How does a small protein hold on to a surface that mixes oily side chains, exposed backbone and charges of both signs? It has to cover the hydrophobic parts without burying polar groups that then lack a partner. That is the problem posed by this site on a bacterial arylamine N-acetyltransferase. All the structures and binding outcomes here come from computational prediction, not from measurement.

The target sequence: MDTGAYLDRIGYAGPTAPTVETLAALQRAHLLAVPFENLDIHLGRPISQDEGALFAKIVGERRGGFCYELNGLFAALLRALGFGVTQVSARFPNPDATDGYGPEFDHQILLATVPGESDRWLADAAGGRTGSTRPLRLVPGEEQPDPHDGTPFRLAEDGSGGSWTLWRMTDGTWGELYRFSTIPRRSADFAAMCRHHQTSPDSPFPNGLVCSRLNPDGRVTLGQDRLIVTHRGVRTETPLADPGAVRAALQDHFGIALPADRPLRSPLAGPIAVSGSP

The starting design, a 63-residue minibinder: MKRRYVLIVRKGKNRYFYTFNSKRALRRFFFFLYYFFGIFDDDDDFEEKELSEEELEEFLKKQ

In silico complex, binder last:
């Protein structure tokens, strides 16, 4: 892997020695530069987990991706810089699911270690609006505020330490973000769920367009019909009336220029959206 | 008869309809758009419907 090109892609010019400080700075730089996006699903481009293909897309084409892409490539960067990295499976809460959670492999997250140190750190370059911008120390009950906005996070351990939950404080109430086990996984273990998320009407990703990136003072998020900018806690929405407006917003806010000859549309037959008068 | 689940999202004059094969899939979609990404928020109005295929076709024609 050309780590220099990757570091340039994320605008990172700091130290590269495998320390907790480097891990935190890399994750923050990644979140500020590389959006979470599902654009290839809506372009009809197959999503690959191959490291070379991911590097060409995210670094070469200056695109983002969803969790399998972002954390798959971020894991490769961290390993190349000397971190220990374990890819693990996370499940999102779903009160209508049999055991209260979505399927295994629904989210990919990372457990990182610094050489010579025993602490494990939860790292996630794909945490969306709700994830922590800093890595979280894998210890039960410790409140760990995110320096980006002060949001408290906490991890809880289930019995013998094989199963964990991530909690986020919102308006004085702890909410569960996801549950994960520490069982080491390979990228191939996520392949079936990655395909599911590209094609299935039961997945959120074929159903809705998203492109979202952290900013120093908030976040910019593009959906099918709107652009959302959050700046110092203030949300501003701009309607996106047509595909040309979506493409312009992708260029202007994310630096993403899509091929003009490929329409940006749901892979599902006939998505149903009815807009009122503009 | 196959049941369809519809999430209706209203903002101002605009209405958006999302269809699913299960309540679980609707809940996953809502979780991602509302909580994980913050695309939907409290200014949006949300309604759920459970319909047959025929009822869904009729409902959408009236919109």
């Amino acid at each position: 892997m050309d780590t220099g090109a990757y570091l340039d892609r994320i605008g990172y010019a700091g130290p590269t020695a495998p320390t907790v400080e480097t891990l935190a700075a890399l994750q923050r730089a990644h979140l500020l530069a590389v959006p979470f996006e599902n654009l290839d699903i809506h372009l009809g481009r197959p999503i690959s987990q191959d490291e070379g293909a991911l590097f060409a897309k995210i670094v070469g084409e200056r695109r983002g991706g969803f969790c399998y892409e972002l954390n798959g490539l971020f894991a490769a960067l961290l390993r190349a810089l000397g971190f220990g990295v374990t890819q693990v499976s996370a499940r999102f809460p779903n009160p209508d699911a049999t055991d209260g959670y979505g399927p295994e492999f629904d989210h990919q997250i990372l457990l990182a270690t610094v050489p010579g140190e025993s602490d494990r750190w939860l790292a996630d370059a794909a945490g969306g609006r709700t994830g922590s911008t800093r890595p979280l120390r894998l210890v039960p009950g410790e409140e760990q505020p995110d320096p980006h906005d002060g949001t408290p996070f906490r991890l809880a351990e289930d019995g013998s330490g094989g199963s964990w939950t991530l909690w986020r404080m919102t308006d004085g109430t702890w909410g569960e973000l996801y549950r994960f086990s520490t069982i080491p996984r390979r990228s191939a273990d996520f392949a079936a769920m990655c395909r599911h998320h590209q094609t299935s009407p039961d997945s959120p990703f074929p159903n809705g367009l998203v492109c979202s990136r952290l900013n120093p003072d908030g976040r910019v998020t593009l959906g099918q019909d709107r652009l959302i900018v959050t700046h110092r806690g203030v949300r501003t929405e701009t309607p996106l009336a047509d595909p040309g407006a979506v493409r312009a917003a992708l260029q202007d806010h994310f630096g993403i220029a899509l091929p003009a000859d490929r329409p940006l549309r749901s892979p599902l037959a006939g998505p149903i959206a009815v807009s009122g008068s503009p | 008869m196959k049941r369809r689940y519809v999430l209706i999202v209203r903002k101002g004059k605009n209405r958006y309809f999302y269809t699913f094969n299960s309540k679980r899939a609707l809940r996953r979609f809502f979780f991602f758009l509302y909580y994980f990404f913050g695309i939907f928020d409290d200014d949006d109005d949300f309604e759920e419907k459970e319909l047959s295929e025929e009822e869904l076709e009729e409902f959408l024609k009236k919109q």

At the start, the binder's first helix lies against the target's Phe36, Phe92, Pro204 and Phe205, and the following loop reaches the target's Arg226 and Arg235. Each trial alters the parent, meaning the best design so far, and is compared with it.

Problem: What happens with Tyr16→Asn in the binder's second strand and Phe31→Val in its first helix?

Solution: The modelled interaction is about as strong as before, and the parent stays. Tyr16 rests against the target's Asp225, which the shorter asparagine only grazes, and valine loses the contact Phe31 makes with target Phe92. Either these rings contribute little, or new contacts, such as binder Phe40 against target Arg226, compensate.

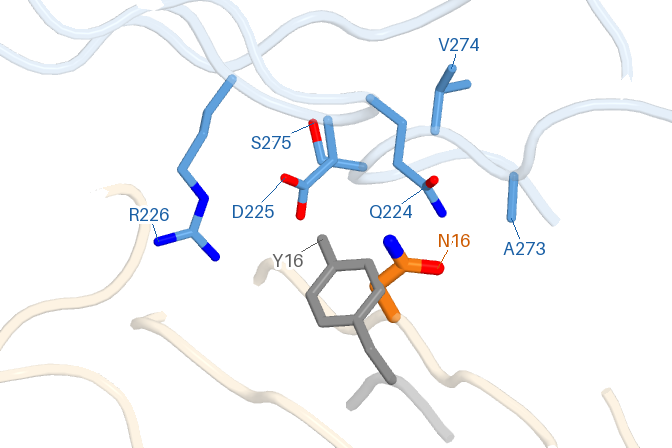
Tyr16→Asn near target Gln224, Asp225 and Ala273, with the old side chain gray, the new one orange and target residues blue. Here and below, any dashes link polar atoms that lie close in one sampled model; the text goes by what most predictions agree on, which may be fewer bonds.

Problem: How does the binder fare with Ile39→Ala in the loop and Leu60→Lys in the second helix?

Solution: The modelled interaction gets weaker and the pose shifts, so both are dropped. Ile39 nestles among the target's Val210, Thr221, Arg226 and Ile228. Alanine keeps the backbone hydrogen bonds to target Arg226 and Arg235 but is too small to fill that space. Lys60, meanwhile, loses leucine's contact with target Ile272. Lost hydrophobic packing is a plausible cause, though the two effects cannot be separated.

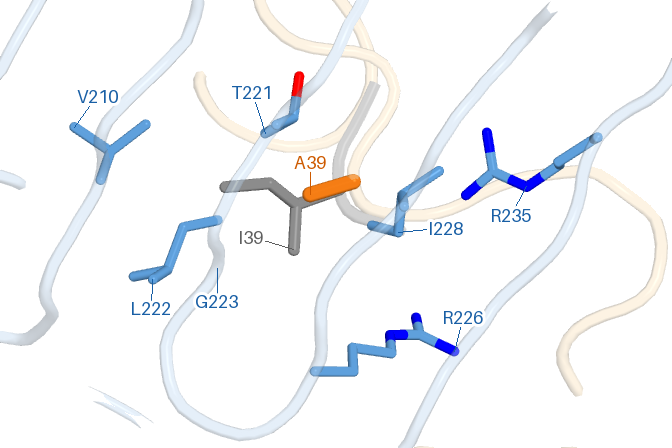
Ile39→Ala among target Val210, Thr221, Arg226 and Ile228.

Problem: What follows from Phe37→Gln in the first helix, together with Asp41→Glu in the loop?

Solution: The result is a weaker modelled interaction, and the parent is kept. Binder Phe37 meets the target's Phe36, Phe205 and Val210. Glutamine loses Phe205 and sets a polar amide against the remaining hydrophobic groups, which may be costly. Glu41 preserves the aspartate's salt bridge to target Arg235, so suspicion falls on position 37, without proof.

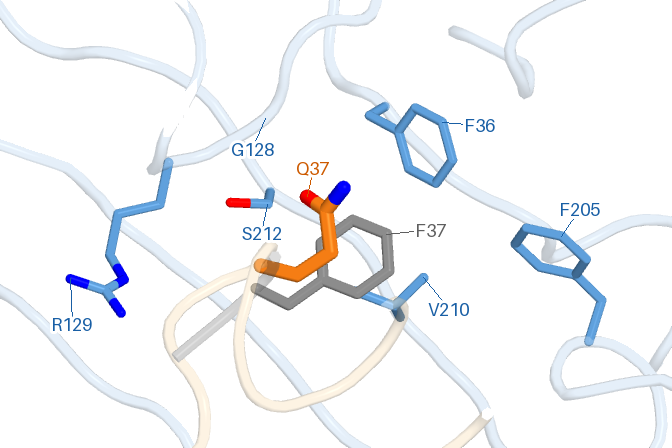
Phe37→Gln beside target Phe36, Phe205 and Val210.

Problem: Do Arg15→Ala in the second strand and Asp44→Glu in the loop make a difference?

Solution: The modelled interaction holds level, and neither is adopted. The backbone hydrogen bond between binder position 15 and target Val274 disappears at no evident cost. Glu44, like the aspartate, pairs with target Arg226 while sitting near the like-charged Glu237, so either acid seems to serve.

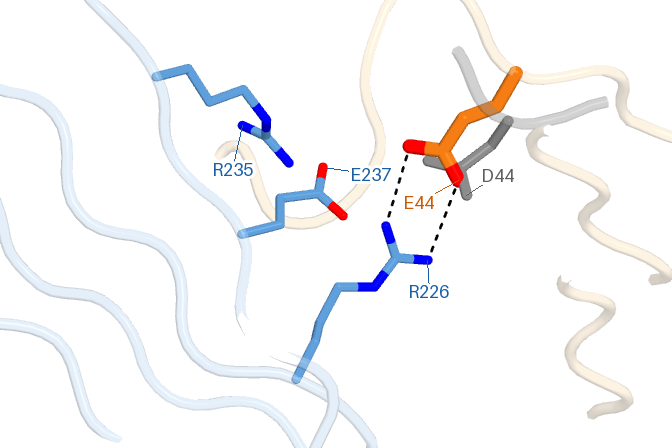
Asp44→Glu with target Arg226, Arg235 and Glu237.

Problem: What about Arg27→Tyr and Phe31→Asp, both in the first helix?

Solution: There is no real change in the modelled interaction, so the parent stands. Arg27's salt bridge to target Asp96 goes, as does Phe31's contact with target Phe92, and neither replacement finds a lasting partner. Binder Arg24 gains hydrogen bonds to the target's Pro93 and Asn94, perhaps offsetting the losses. Phe31 has now been replaced twice without a net penalty.

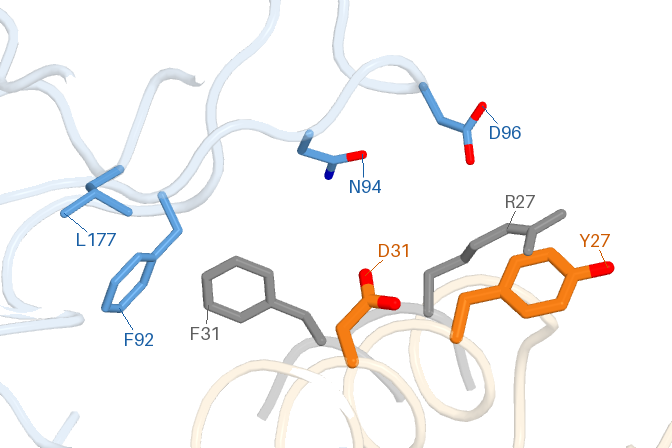
Phe31→Asp and Arg27→Tyr near target Phe92, Asn94 and Asp96.

Problem: What comes of pairing Arg15→Gln in the second strand with Leu60→Met in the second helix?

Solution: The modelled interaction stays much the same, and the parent remains. Position 15 again loses its backbone bond to target Val274. Methionine, hydrophobic like leucine but more flexible, touches target Ala273 instead of Ile272. Neither original contact appears essential.

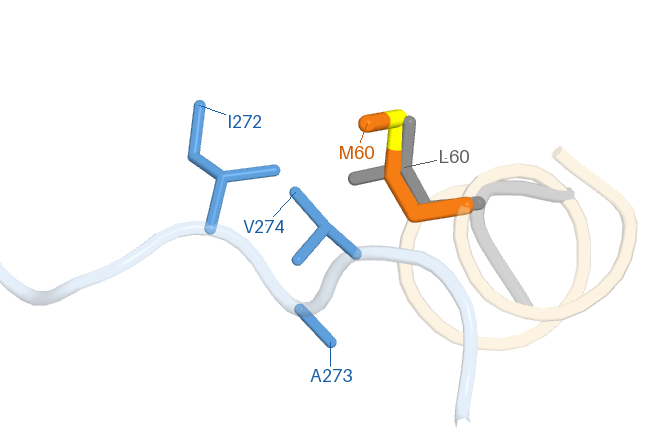
Leu60→Met near target Ile272, Ala273 and Val274, with the old binder laid onto the new pose.

Problem: How do Lys13→Tyr, in a loop, and Lys23→Val, in the first helix, affect binding?

Solution: They leave the modelled interaction essentially unchanged and are set aside. Lys13 only brushes the target's Gly276 and Ser277, whereas tyrosine lies against Pro278. Aromatic rings pair well with proline, but this one is the target's last residue and may be too mobile to offer much. Position 23 makes no regular contact either way.

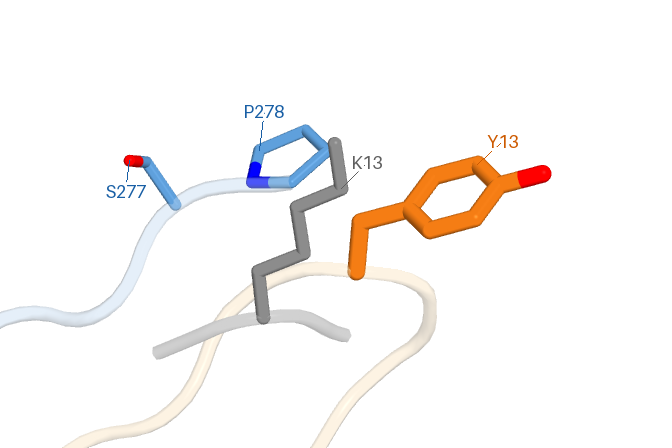
Lys13→Tyr beside target Ser277 and Pro278.

Problem: What does Phe17→Leu do on its own in the second strand?

Solution: The modelled interaction is neither stronger nor weaker, and Phe17 stays. The ring leans on target Ile272, while leucine leans on Val274. One hydrophobic contact replaces another, suggesting that aromaticity is not needed here.

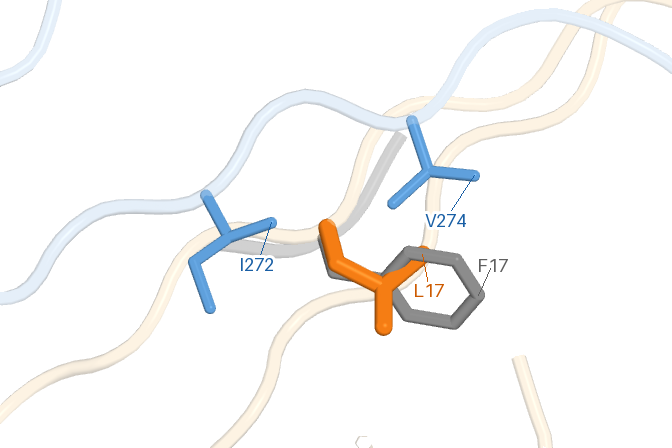
Phe17→Leu next to target Ile272 and Val274.

Problem: What is the effect of the binder's Phe36→Tyr, which adds a hydroxyl in the first helix?

Solution: The modelled interaction gets stronger, and this design becomes the parent. The original ring sits among the target's Phe36, Phe92, Gly127 and Gly128. Tyrosine keeps the contacts with Phe92 and Gly128, along with the backbone hydrogen bond to target Arg129, and adds a hydrogen bond to the backbone of target Ala126. The gain belongs to this lone substitution, probably because the hydroxyl finds a polar partner while the ring stays packed.

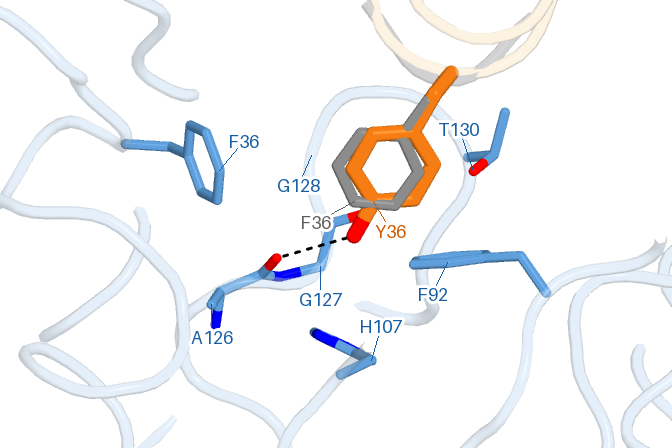
Binder Phe36→Tyr among target Phe36, Phe92, Ala126, Gly127 and Gly128.

Problem: With Tyr36 in place, what happens on making Arg24→His and Phe37→Ser in the first helix?

Solution: The modelled interaction roughly matches the parent's, and neither is retained. Serine gives up the ring's packing and only skims the target's Arg129, Val210 and Thr221. His24, unlike the largely unengaged arginine, touches target Ala97 and makes a backbone hydrogen bond to Asn94. These gains may mask a loss, or small serine may be easier to accommodate than glutamine. Either way, Phe37 is not indispensable.

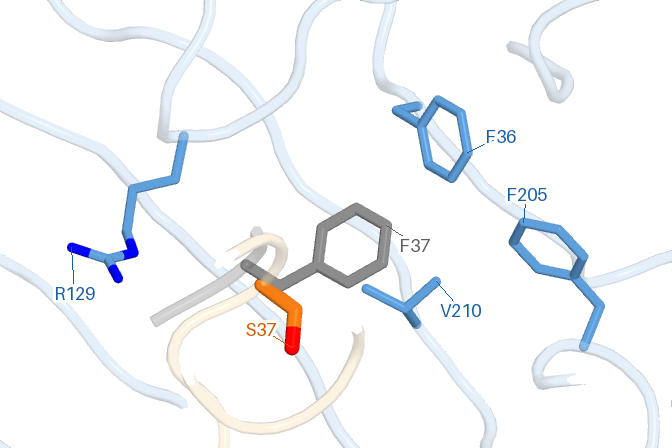
Phe37→Ser near target Phe36, Arg129, Phe205 and Val210.

Problem: Where do Tyr16→Arg in the second strand and Phe29→Tyr in the first helix lead?

Solution: They weaken the modelled interaction and are discarded. Arg16 lies against the target's Gln224 and Asp225 but forms no salt bridge. Tyr29 still meets target Pro204 and Asn207, loses Gly208 and gains no hydrogen bond. An unpartnered charge or hydroxyl could be costly to remove from water, but these small contact changes do not settle the cause.

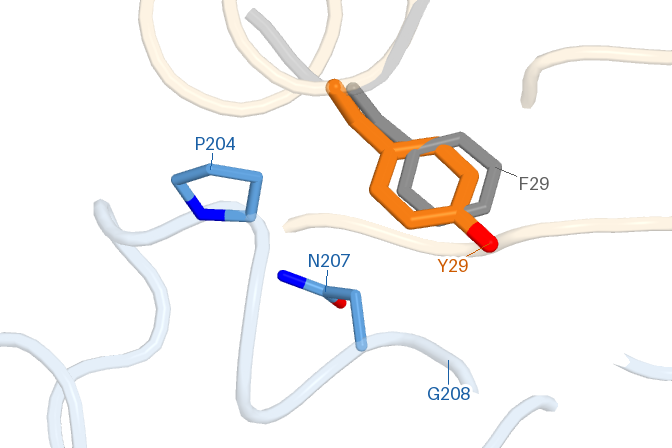
Phe29→Tyr against target Pro204, Asn207 and Gly208.

Problem: What results from Tyr18→Leu in the second strand with Phe37→Tyr in the first helix?

Solution: The modelled interaction comes out weaker, with a shifted pose, and the parent is unchanged. Leucine cannot make Tyr18's hydrogen bond to target Asp225. Tyr37 gains hydrogen bonds to target Asn38 and the backbone of Pro204 and Gly208, yet binder Phe20 leaves target Asn207 and binder Ile39 leaves target Thr221. Accommodating the hydroxyl may displace the binder, or losing Tyr18 may be responsible. New hydrogen bonds alone do not guarantee a gain.

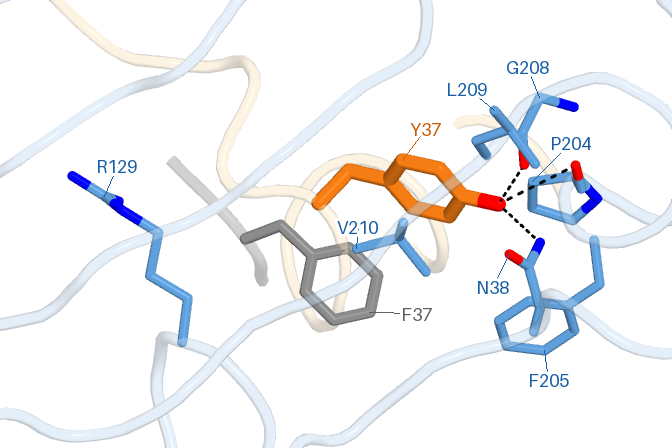
Phe37→Tyr with target Asn38, Pro204, Phe205, Gly208 and Val210.

Problem: How does the design respond to Asn14→Tyr in the second strand and Leu33→Trp in the first helix?

Solution: A stronger modelled interaction results, and both pass into the new parent. Leu33 has no consistent contact, whereas the much larger tryptophan reaches the target's Pro204, Gly208, Leu209 and Val210. Position 14 merely trades a faint touch on target Pro239 for faint touches on Val274 and Gly276. Tryptophan covering this largely nonpolar surface is the likelier explanation, although it is not tested alone.

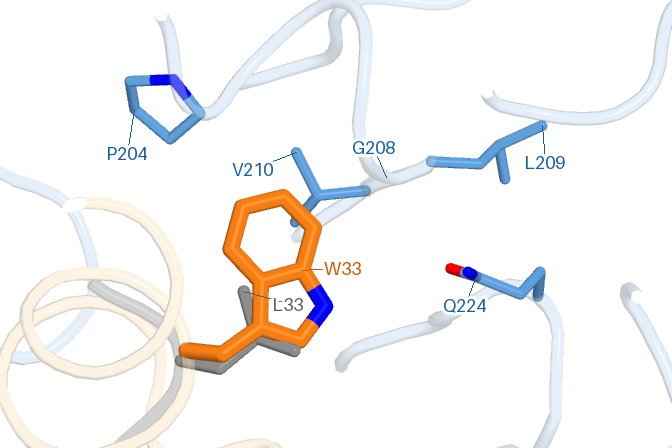
Leu33→Trp beside target Pro204, Gly208, Leu209 and Val210.

Problem: What do Lys13→Ser in its loop and Arg28→Tyr in the first helix bring?

Solution: The modelled interaction remains comparable, so the parent continues. Arg28 forms a salt bridge with target Asp106, hydrogen bonds to the backbone of Pro93 and touches Asn94. Tyrosine instead hydrogen bonds to Asp106 and settles against target His197 and Pro204, apparently an even exchange. Serine, like the lysine, only brushes the target's tail.

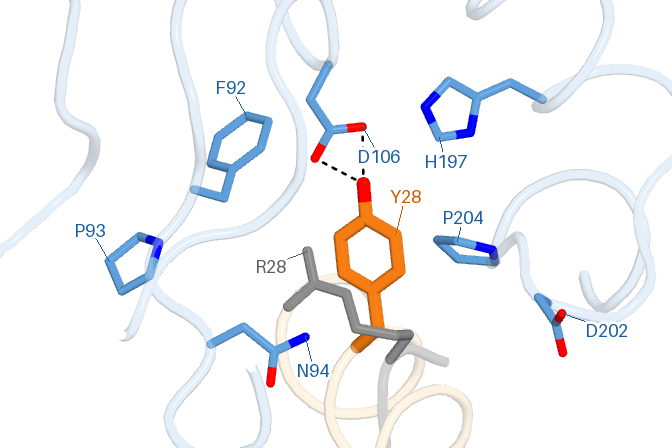
Arg28→Tyr among target Pro93, Asn94, Asp106, His197 and Pro204.

Problem: What happens with Asn21→Phe, in the loop before the first helix, and Tyr35→Phe within that helix?

Solution: The modelled interaction strengthens, and both are carried forward. Asn21 has no stable contact, and phenylalanine only grazes target Pro201. Position 35 keeps its hydrogen bond to target Arg129, which uses the binder's backbone and needs no hydroxyl. Elsewhere, binder Tyr16 gains contact with target Arg226 as binder Ile39 loses it. The contacts do not explain the improvement.

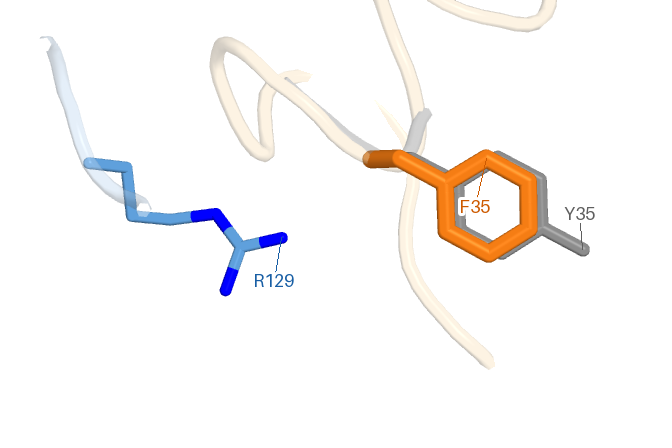
Tyr35→Phe next to target Arg129.

The best design overall carries Asn14→Tyr, Asn21→Phe, Leu33→Trp, Tyr35→Phe and Phe36→Tyr. Its modelled interaction is far stronger than that of the starting design, and its interface is predicted with confidence.

The final sequence: MKRRYVLIVRKGKYRYFYTFFSKRALRRFFFFWYFYFGIFDDDDDFEEKELSEEELEEFLKKQ

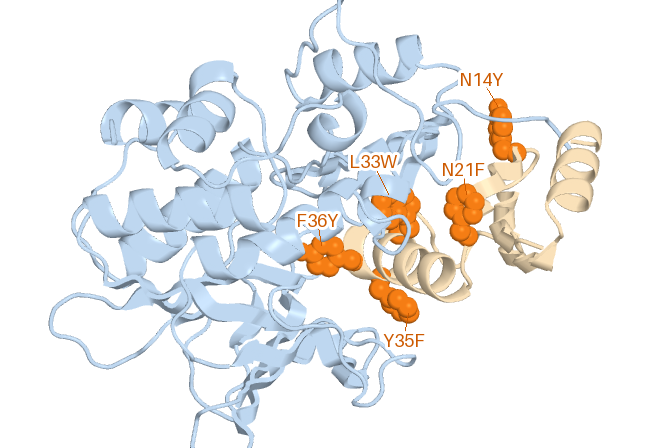
The whole final complex, with the target pale blue, the binder pale orange and the side chains that differ from the start as orange spheres.

What, then, does this target want? The predictions favor an aromatic face on the binder's first helix. The clearest preference is for tyrosine at 36, with its ring against target Phe92 and a hydrogen bond to the backbone of Ala126. Tryptophan at 33 appears well suited to the target's Pro204, Gly208 and Val210. Phenylalanines at 29, 32 and 37 complete the face, though 32 is never varied and 37 tolerates serine in one pairing.

Beyond the helix, the favored designs keep a bulky hydrophobic residue at 39, acids at 41 and 44 facing target Arg235 and Arg226, and Tyr18 bonded to target Asp225. Binder positions 13, 15, 17, 27, 28 and 31 look more permissive. The predictions disfavor shrinking Ile39, putting glutamine or tyrosine at 37, and adding an unpartnered hydroxyl at 29, with the caveat that each is tried only alongside another substitution.